Target, 2-amino-4-hydroxy-6-hydroxymethyldihydropteridine diphosphokinase from Prevotellaceae: MEKTNEHIITACVGTNVDHQSNITKAREILDSTFADCRFSRVMQTLPIGMENTNVRFANMLVVFKSTFDTEEVVSTLKHIEALCGDTRIARRRGEIVMDIDMLKYDEERFHLSDWQRHYVKALMEEMQLLQLTNV

Starting nanobody, numbered sequentially: QVQLVESGGGLVRTGGSLRLSCAASGSLGGIWRAKWYRQAPGLQREWIATIYVLGQVSYASSVEGRFTGSRENEETVYLYLNNLEPEDTAVYYCEVFSVILFRSYWGQGTQVTVSS

Folding the sequences together gives this model.
């Protein structure tokens, strides 16, 4: 039996500055990095814990395939954040240019608190509902 | 200066093999993702293969099993053409995505001619 160690990964993407531009950039880089990318719709959200601000986030999910292990995928996602222009200096100004976090690697979950966020629940359900309609 | 050069084309008989290469200048900051296309006279340009930054390769069904894409290093990718047939005759193009420049670049193409 020949095995291909192809894994299915889910990540969340977020930015609170230049939404359309940064989401477009993230889509292009992710789609050029990983095979079989599927992107959710984008939701605008207000950040929990960023009080006294009208700053909105644009959030989406991406599902993709990779033969790399969890450490390699996480390292690659961190590299993509930097390529999109995310910096410590921008974050000190309250600007999250690009935040990409792995939520799931096959059946293993990561960033468990993020799973409780409304947009994550809604978009996960939408992507899973598309799969369920094939029954 | 951005330069992308395909090479390795030529005349080969049916059943023969060729290795195409696509080399980028250092000013591109490397090849993040490369795509191979081909175009025969009078036909639309056809996607053949995609070579991703992490080494995975996707193929069009028309060439799967006969062509193999690979990455030599950050600046060079290959397309191995095996079991060539006359219908594989075309100009072969490399298109690369540069993350540093955030845009794609095309080479000028390399001619492959397969004789019976």
């Amino acid at each position: 039996m020949e095995k291909t160690n192809e894994h299915i990964i889910t990540a969340c993407v977020g930015t609170n500055v230049d939404h359309q531009s940064n989401i477009t950039k993230a889509r292009e880089i992710l789609d050029s990095t990983f095979a079989d990318c599927r992107f959710s719709r984008v939701m605008q959200t207000l950040p929990i814990g960023m009080e006294n601000t009208n700053v909105r986030f644009a959030n989406m999910l991406v599902v993709f395939k990779s033969t790399f292990d969890t450490e390699e995928v996480v390292s690659t996602l961190k590299h993509i954040e930097a390529l999109c222009g995310d910096t410590r200096i921008a974050r000190r100004r309250g600007e999250i240019v690009m935040d990409i976090d792995m939520l799931k690697y096959d059946e293993e979950r990561f960033h468990l608190s993020d799973w409780q966020r409304h947009y994550v629940k809604a978009l996960m359900e939408e992507m899973q509902l598309l799969q369920l309609t094939n029954v | 200066q951005v330069q992308l050069v395909e090479s390795g084309g030529g005349l080969v008989r049916t059943g023969g093999s060729l290795r195409l290469s696509c080399a980028a200048s250092g000013s591109l900051g490397g090849i993040w993702r490369a795509k191979w296309y081909r175009q025969a006279p009078g036909l639309q340009r056809e996607w053949i293969a995609t070579i991703y930054v992490l080494g995975q390769v996707s193929y069009a069904s028309s060439v799967e099993g006969r062509f193999t894409g690979s990455r030599e290093n950050e600046e060079t990718v290959y397309l191995y053409l095996n079991n060539l047939e006359p219908e594989d005759t075309a100009v072969y193009y490399c298109e690369v995505f540069s993350v540093i420049l955030f845009r794609s670049y095309w080479g000028q193409g390399t001619q492959v001619t397969v004789s019976s």

All structures and binding outcomes here were computed, not measured.

## Step 1: Y52H+F97W+F102S

The binder's Y52 lay against target F34 and A35, F97 against target S32, and F102 along target helix residues K25, E28 and I29. The variant ranked far worse than the incumbent, the starting design. It had no reliable pose, leaving the three aromatic replacements hard to judge separately.

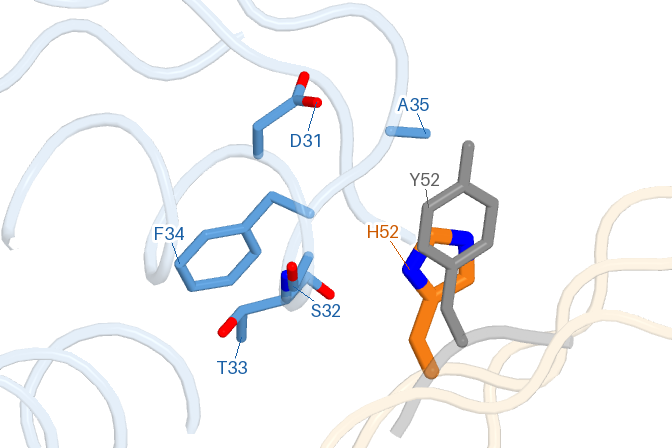
Y52H near target D31–A35, with the old side chain gray, the new one orange and target residues blue. Only one of the repeated predictions is pictured each time, with dashes for its possible hydrogen bonds; the text counts only contacts that most of the models share.

## Step 2: W32Q+Y52R+V53T

Binder W32 touched target S32, T33, H79 and L83, hydrogen-bonding to T33; Y52 and V53 covered target T33–A35. Predicted binding weakened sharply, and the binder's placement became uncertain. Making all three positions more polar may have removed too much hydrophobic surface.

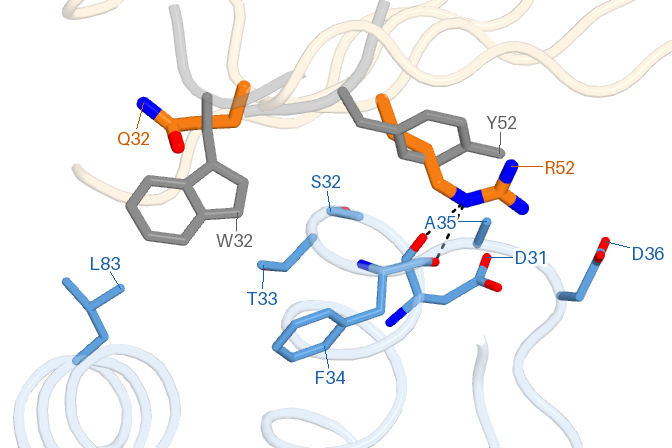
Y52R and W32Q near target D31–D36 and L83.

## Step 3: R33D

The binder's R33 rested on target S32. This mutation alone made the modelled interaction much weaker. No dependable pose emerged, but a short, negative side chain plausibly suited a helix bearing acidic E28 and D31 poorly.

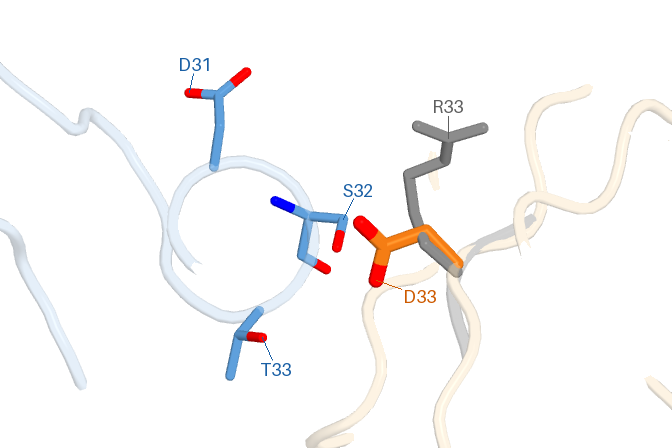
R33D, overlaid on the earlier design's pose, near target D31–T33.

## Step 4: G29N+W32F+Y52R

Binder G29 had no consistent contact, whereas W32 and Y52 together spanned target S32–A35. The combination ranked worse. Its pose was unresolved, so the cost could not be traced to any one mutation.

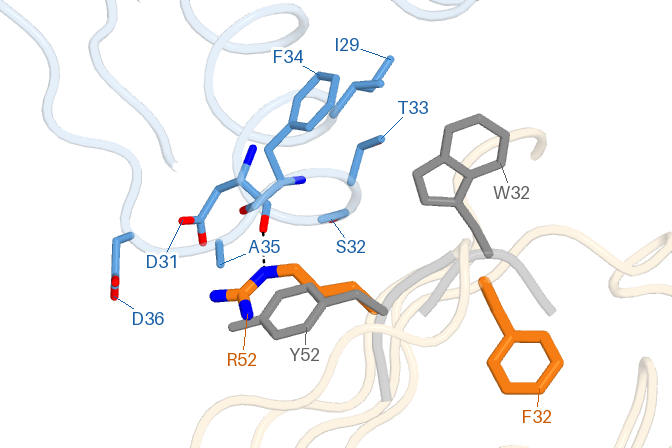
Y52R and W32F near target I29 and D31–D36.

## Step 5: Y52K+V53I+F102W

Binder Y52 and V53 sat on target T33–A35, and F102 on target K25, E28 and I29. Binding was predicted to be much weaker. Without a trustworthy pose, the loss of the ring at 52 and the extra bulk at 102 both remained suspects.

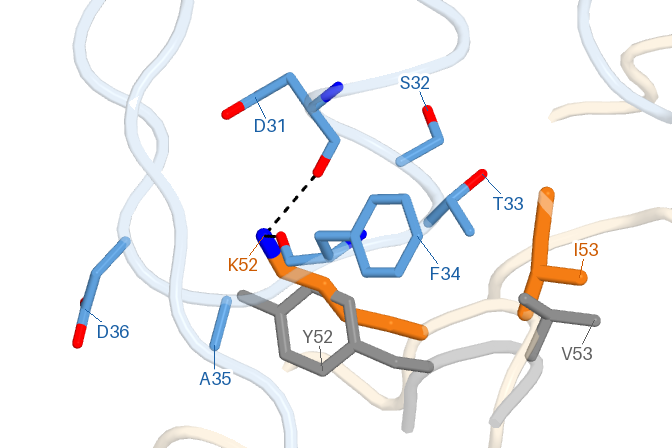
Y52K and V53I near target D31–D36.

## Step 6: L54E+V99P+F102Q

The binder's L54 met target F34 and F68, V99 met target L83, and F102 lay along the helix. The modelled interaction weakened greatly and no clear placement was found. A charge facing phenylalanines was probably unfavorable, though proline could also have distorted CDR3.

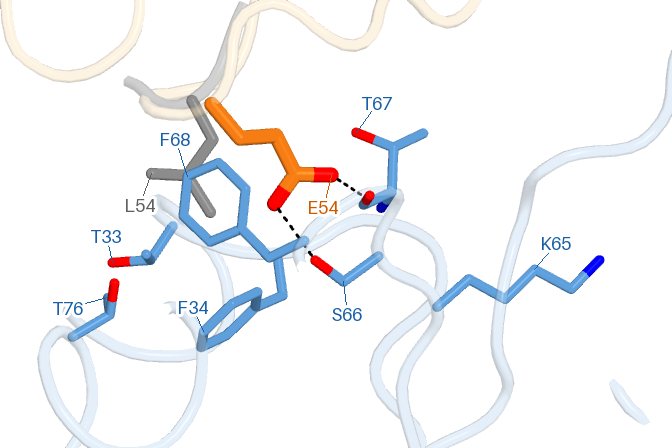
L54E near target T33, F34, K65–F68 and T76.

## Step 7: R33K+Y52A+L54Q

Binder R33 touched target S32, while Y52 and L54 shared target F34. This variant ranked far below the incumbent, with an uncertain pose. Lysine preserved the charge at 33, but the CDR2 mutations gave up nonpolar surface, a possible cause.

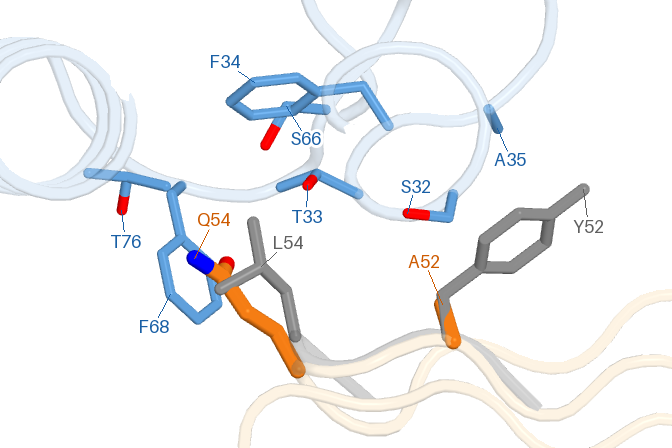
L54Q and Y52A, overlaid on the earlier design's pose, near target S32–A35, S66, F68 and T76.

## Step 8: F102H

Binder F102 leaned on target K25, E28 and I29. Histidine was predicted to weaken binding. The pose was unreliable, but a smaller, more polar ring may have covered I29 and the neighboring side-chain carbons less well.

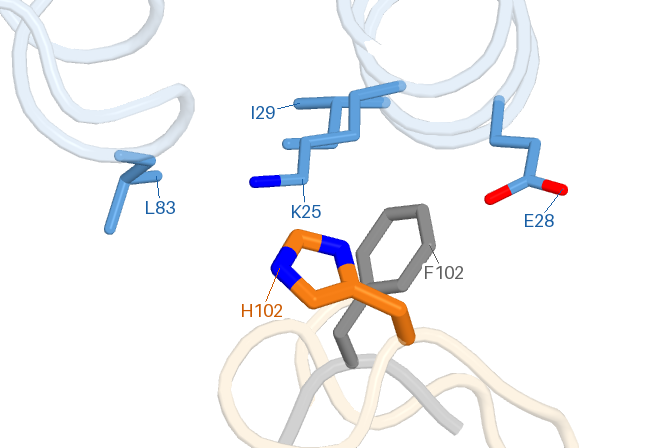
F102H near target K25, E28, I29 and L83.

## Step 9: F97N

The binder's F97 contacted target S32. With asparagine, the design ranked far worse and lacked a credible pose. The ring probably supplied packing, against the target or within the binder, that a small amide could not.

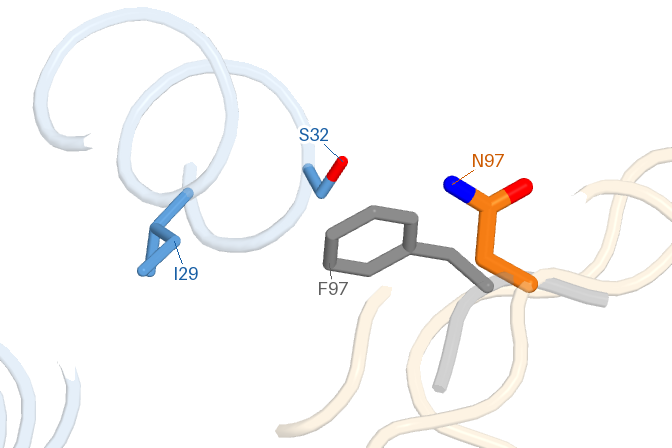
F97N near target I29 and S32.

## Step 10: I31L

Binder I31, in CDR1, made no lasting contact with the target. The modelled interaction became much stronger, and this variant became the incumbent.

L31 only grazed target H79 and L83, but its surroundings changed. Binder W32 lost its contacts with target S32 and H79 and its hydrogen bond to T33. Meanwhile binder Y52 and V53 settled onto target S32, with V53 forming a backbone-to-backbone hydrogen bond. Moving the side-chain branch away from the backbone may have let the binder reseat around CDR2.

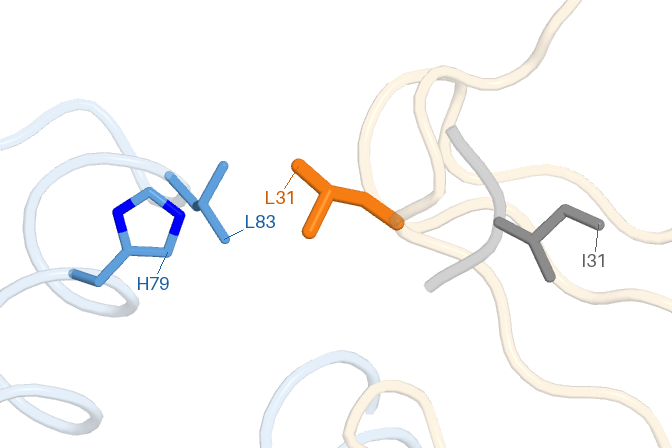
I31L near target H79 and L83.

## Step 11: L54I+S58K+F97Y

In the incumbent, L54 touched target T33 and F68, S58 brushed target A35 and D36, and F97 now lay on target E28. Together the mutations were predicted to strengthen binding, and all were kept.

I54 added contact with target F34, K58 formed salt bridges with target E6 and D36, and Y97 hydrogen-bonded to target E28. Each suited its surroundings, hydrocarbon against a ring and donors against carboxylates, but their individual contributions were unknown.

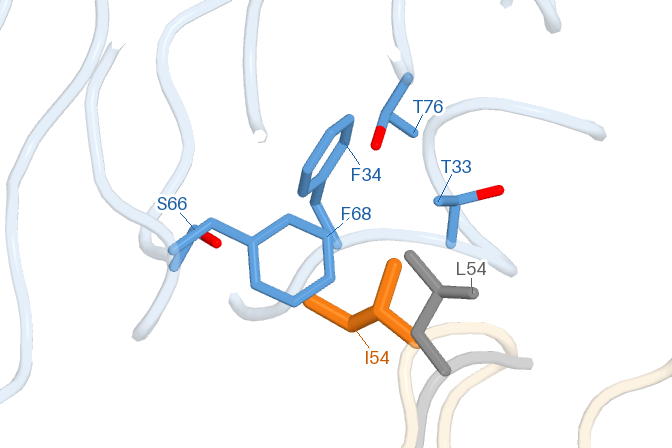
L54I near target T33, F34, S66, F68 and T76.

## Step 12: L31N+Y52W+V53I

Binder L31 rested on target H79, Y52 on target T33–A35, and V53 on target S32 and T33. The variant ranked better and replaced the incumbent.

N31 hydrogen-bonded to target H79, and I53 retained valine's contacts, including the backbone bond. W52 covered target S32–A35 and hydrogen-bonded to the backbone of D31 and F34. A broad ring carrying a donor seemed well suited to this helix end, although no mutation was tested alone.

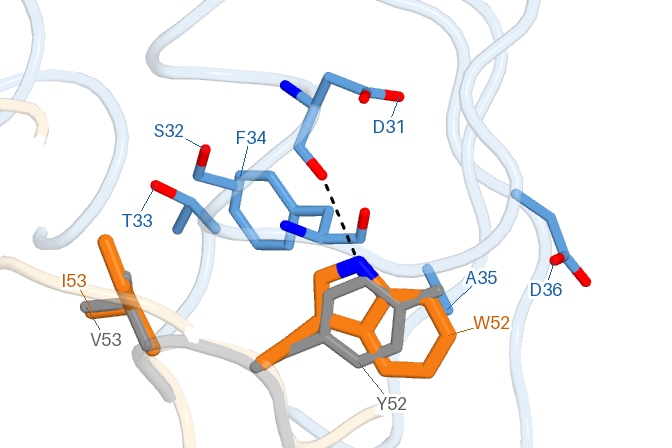
Y52W and V53I near target D31–D36.

## Step 13: R33L+I54L+Y97F

Binder R33 touched target S32, I54 touched target T33, F34 and F68, and Y97 hydrogen-bonded to target E28. Predicted binding fell steeply. The packing partners stayed the same, but the E28 bond vanished, and binder Q56 and K58 both let go of target E6. Those polar losses may have outweighed Q56's new bond to the target's A35 backbone.

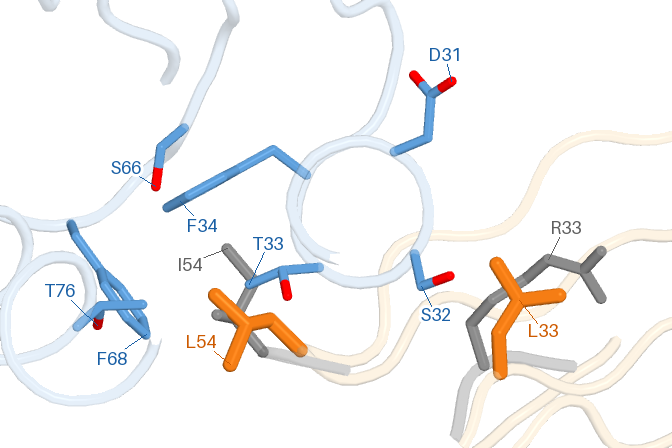
I54L and R33L near target D31–F34, S66, F68 and T76.

## Step 14: W52F+V99T+I100A

Binder W52 was bonded to the target backbone, V99 now sat on target I29, and I100 skimmed target L83. The design ranked far worse. F52 covered the same residues without the hydrogen bonds, T99 still met I29, and A100 made no regular contact. Losing the indole donor was a plausible cause, alongside reduced hydrophobic surface in CDR3.

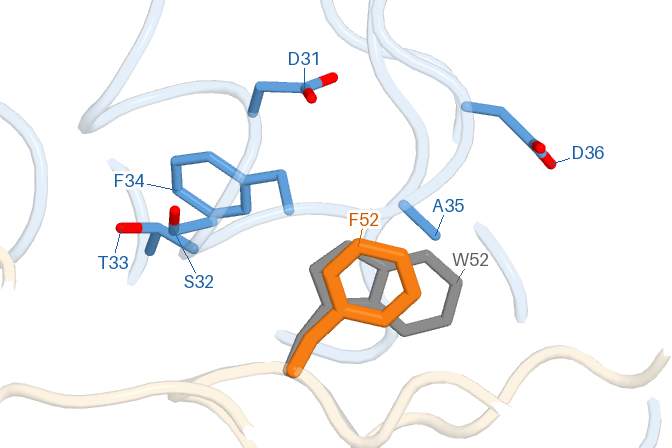
W52F near target D31–D36.

## Step 15: W32F+W52Y+I54L

Binder W32 no longer had a stable target contact, while W52 and I54 covered target S32–A35 and F68. The modelled interaction got much weaker. Y52 lacked tryptophan's backbone bonds, L54 traded target F34 for T76, and binder N31 lost its bond to target H79. F32 stayed off the target, so a poorer CDR2 fit seemed the likelier explanation.

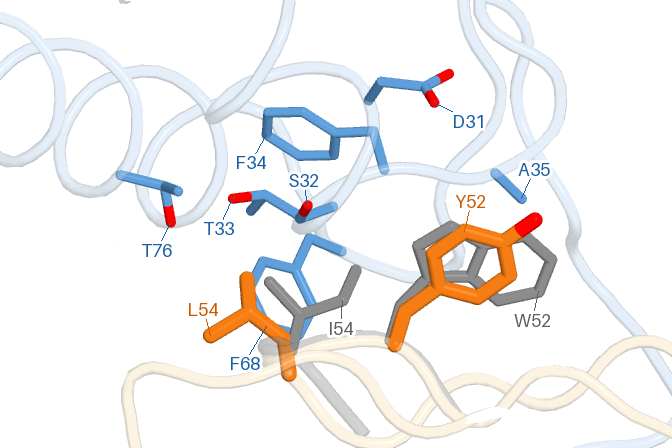
W52Y and I54L near target D31–A35, F68 and T76.

## Step 16: I53L+I54V+I100T

The binder's I53 and I54 lay across target S32–F34 and F68, with I100 at the edge of target L83. This variant was predicted to bind far more weakly. L53 kept the backbone bond to S32 but stopped packing against it; V54 and T100 kept their partners. Binder N31 released target H79, and Q56 left target T67. These modest changes did not fully explain so large a drop.

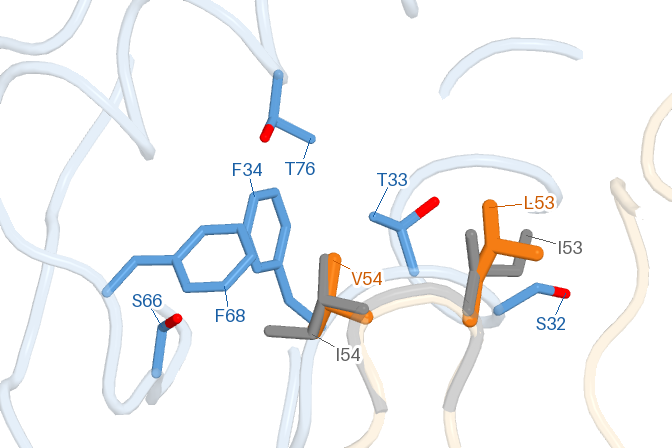
I54V and I53L near target S32–F34, S66, F68 and T76.

## Step 17: W52Y+I53A+I54L

These adjacent binder residues covered target S32–A35 and F68. Replacing them weakened the modelled interaction greatly. Y52 made no bonds to the target backbone, A53 held only its backbone bond to S32, and L54 lost F34. That bond to S32 was apparently insufficient without well-fitting side chains around it.

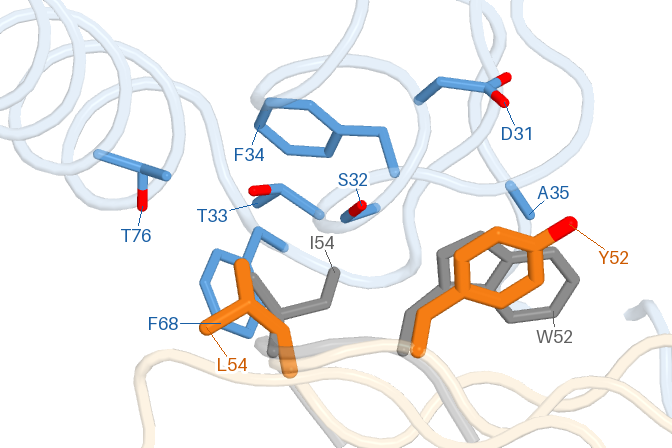
W52Y and I54L near target D31–A35, F68 and T76.

## Step 18: R33T+V99N+F102D

Binder R33 met target S32, V99 met target I29, and F102 spanned target K25, E28 and I29. The variant ranked far worse, and its pose could not be established. Polar groups facing I29 and an added negative charge near E28 were probably mismatched to this helix.

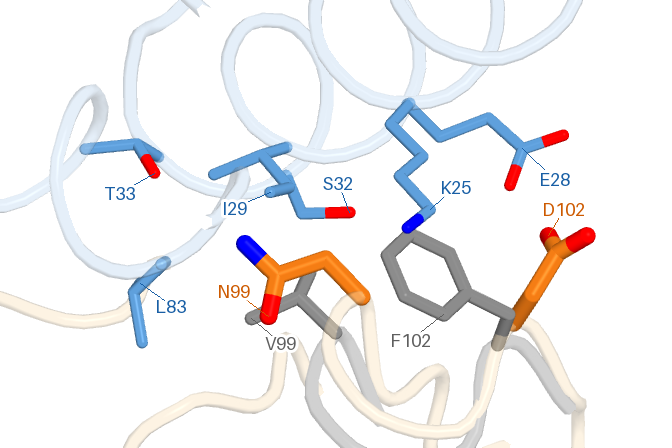
V99N and F102D, overlaid on the earlier design's pose, near target K25, E28, I29, S32, T33 and L83.

## The resulting design

The step 12 design was the best overall, carrying I31N+Y52W+V53I+L54I+S58K+F97Y. It ranked far better than the start, with a confidently predicted interface.

Final sequence: QVQLVESGGGLVRTGGSLRLSCAASGSLGGNWRAKWYRQAPGLQREWIATIWIIGQVKYASSVEGRFTGSRENEETVYLYLNNLEPEDTAVYYCEVYSVILFRSYWGQGTQVTVSS

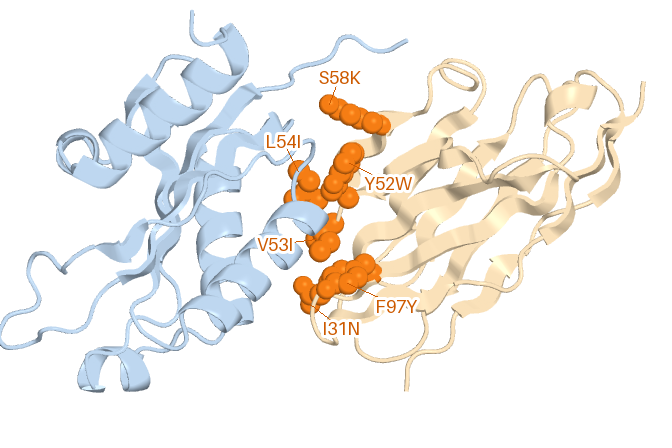
The final complex, with the target pale blue, the binder pale orange and side chains differing from the start as orange spheres.

## What this target wants

The predictions favored a CDR2 fitted closely over the target's helix end and loop at D31–A35. That meant tryptophan at binder position 52 for packing and backbone hydrogen bonds, isoleucine at 53 with its backbone bonded to target S32, and isoleucine at 54 against target F34 and F68. Binder Q56 and K58 supplied polar partners for target E6, and K58 also paired with D36, despite lying near the positive K65.

Along the helix, the models favored binder Y97 as an aromatic donor to target E28, V99 and F102 as hydrophobic cover for I29, and R33 against S32. At binder position 31, leucine greatly improved on isoleucine, and asparagine later bonded to target H79 as part of a combined gain.

Single mutations argued against aspartate at 33, asparagine at 97 and histidine at 102. Evidence from combinations also disfavored smaller or charged residues at 52, polar ones at 54, and even conservative departures from the final residues at 52–54.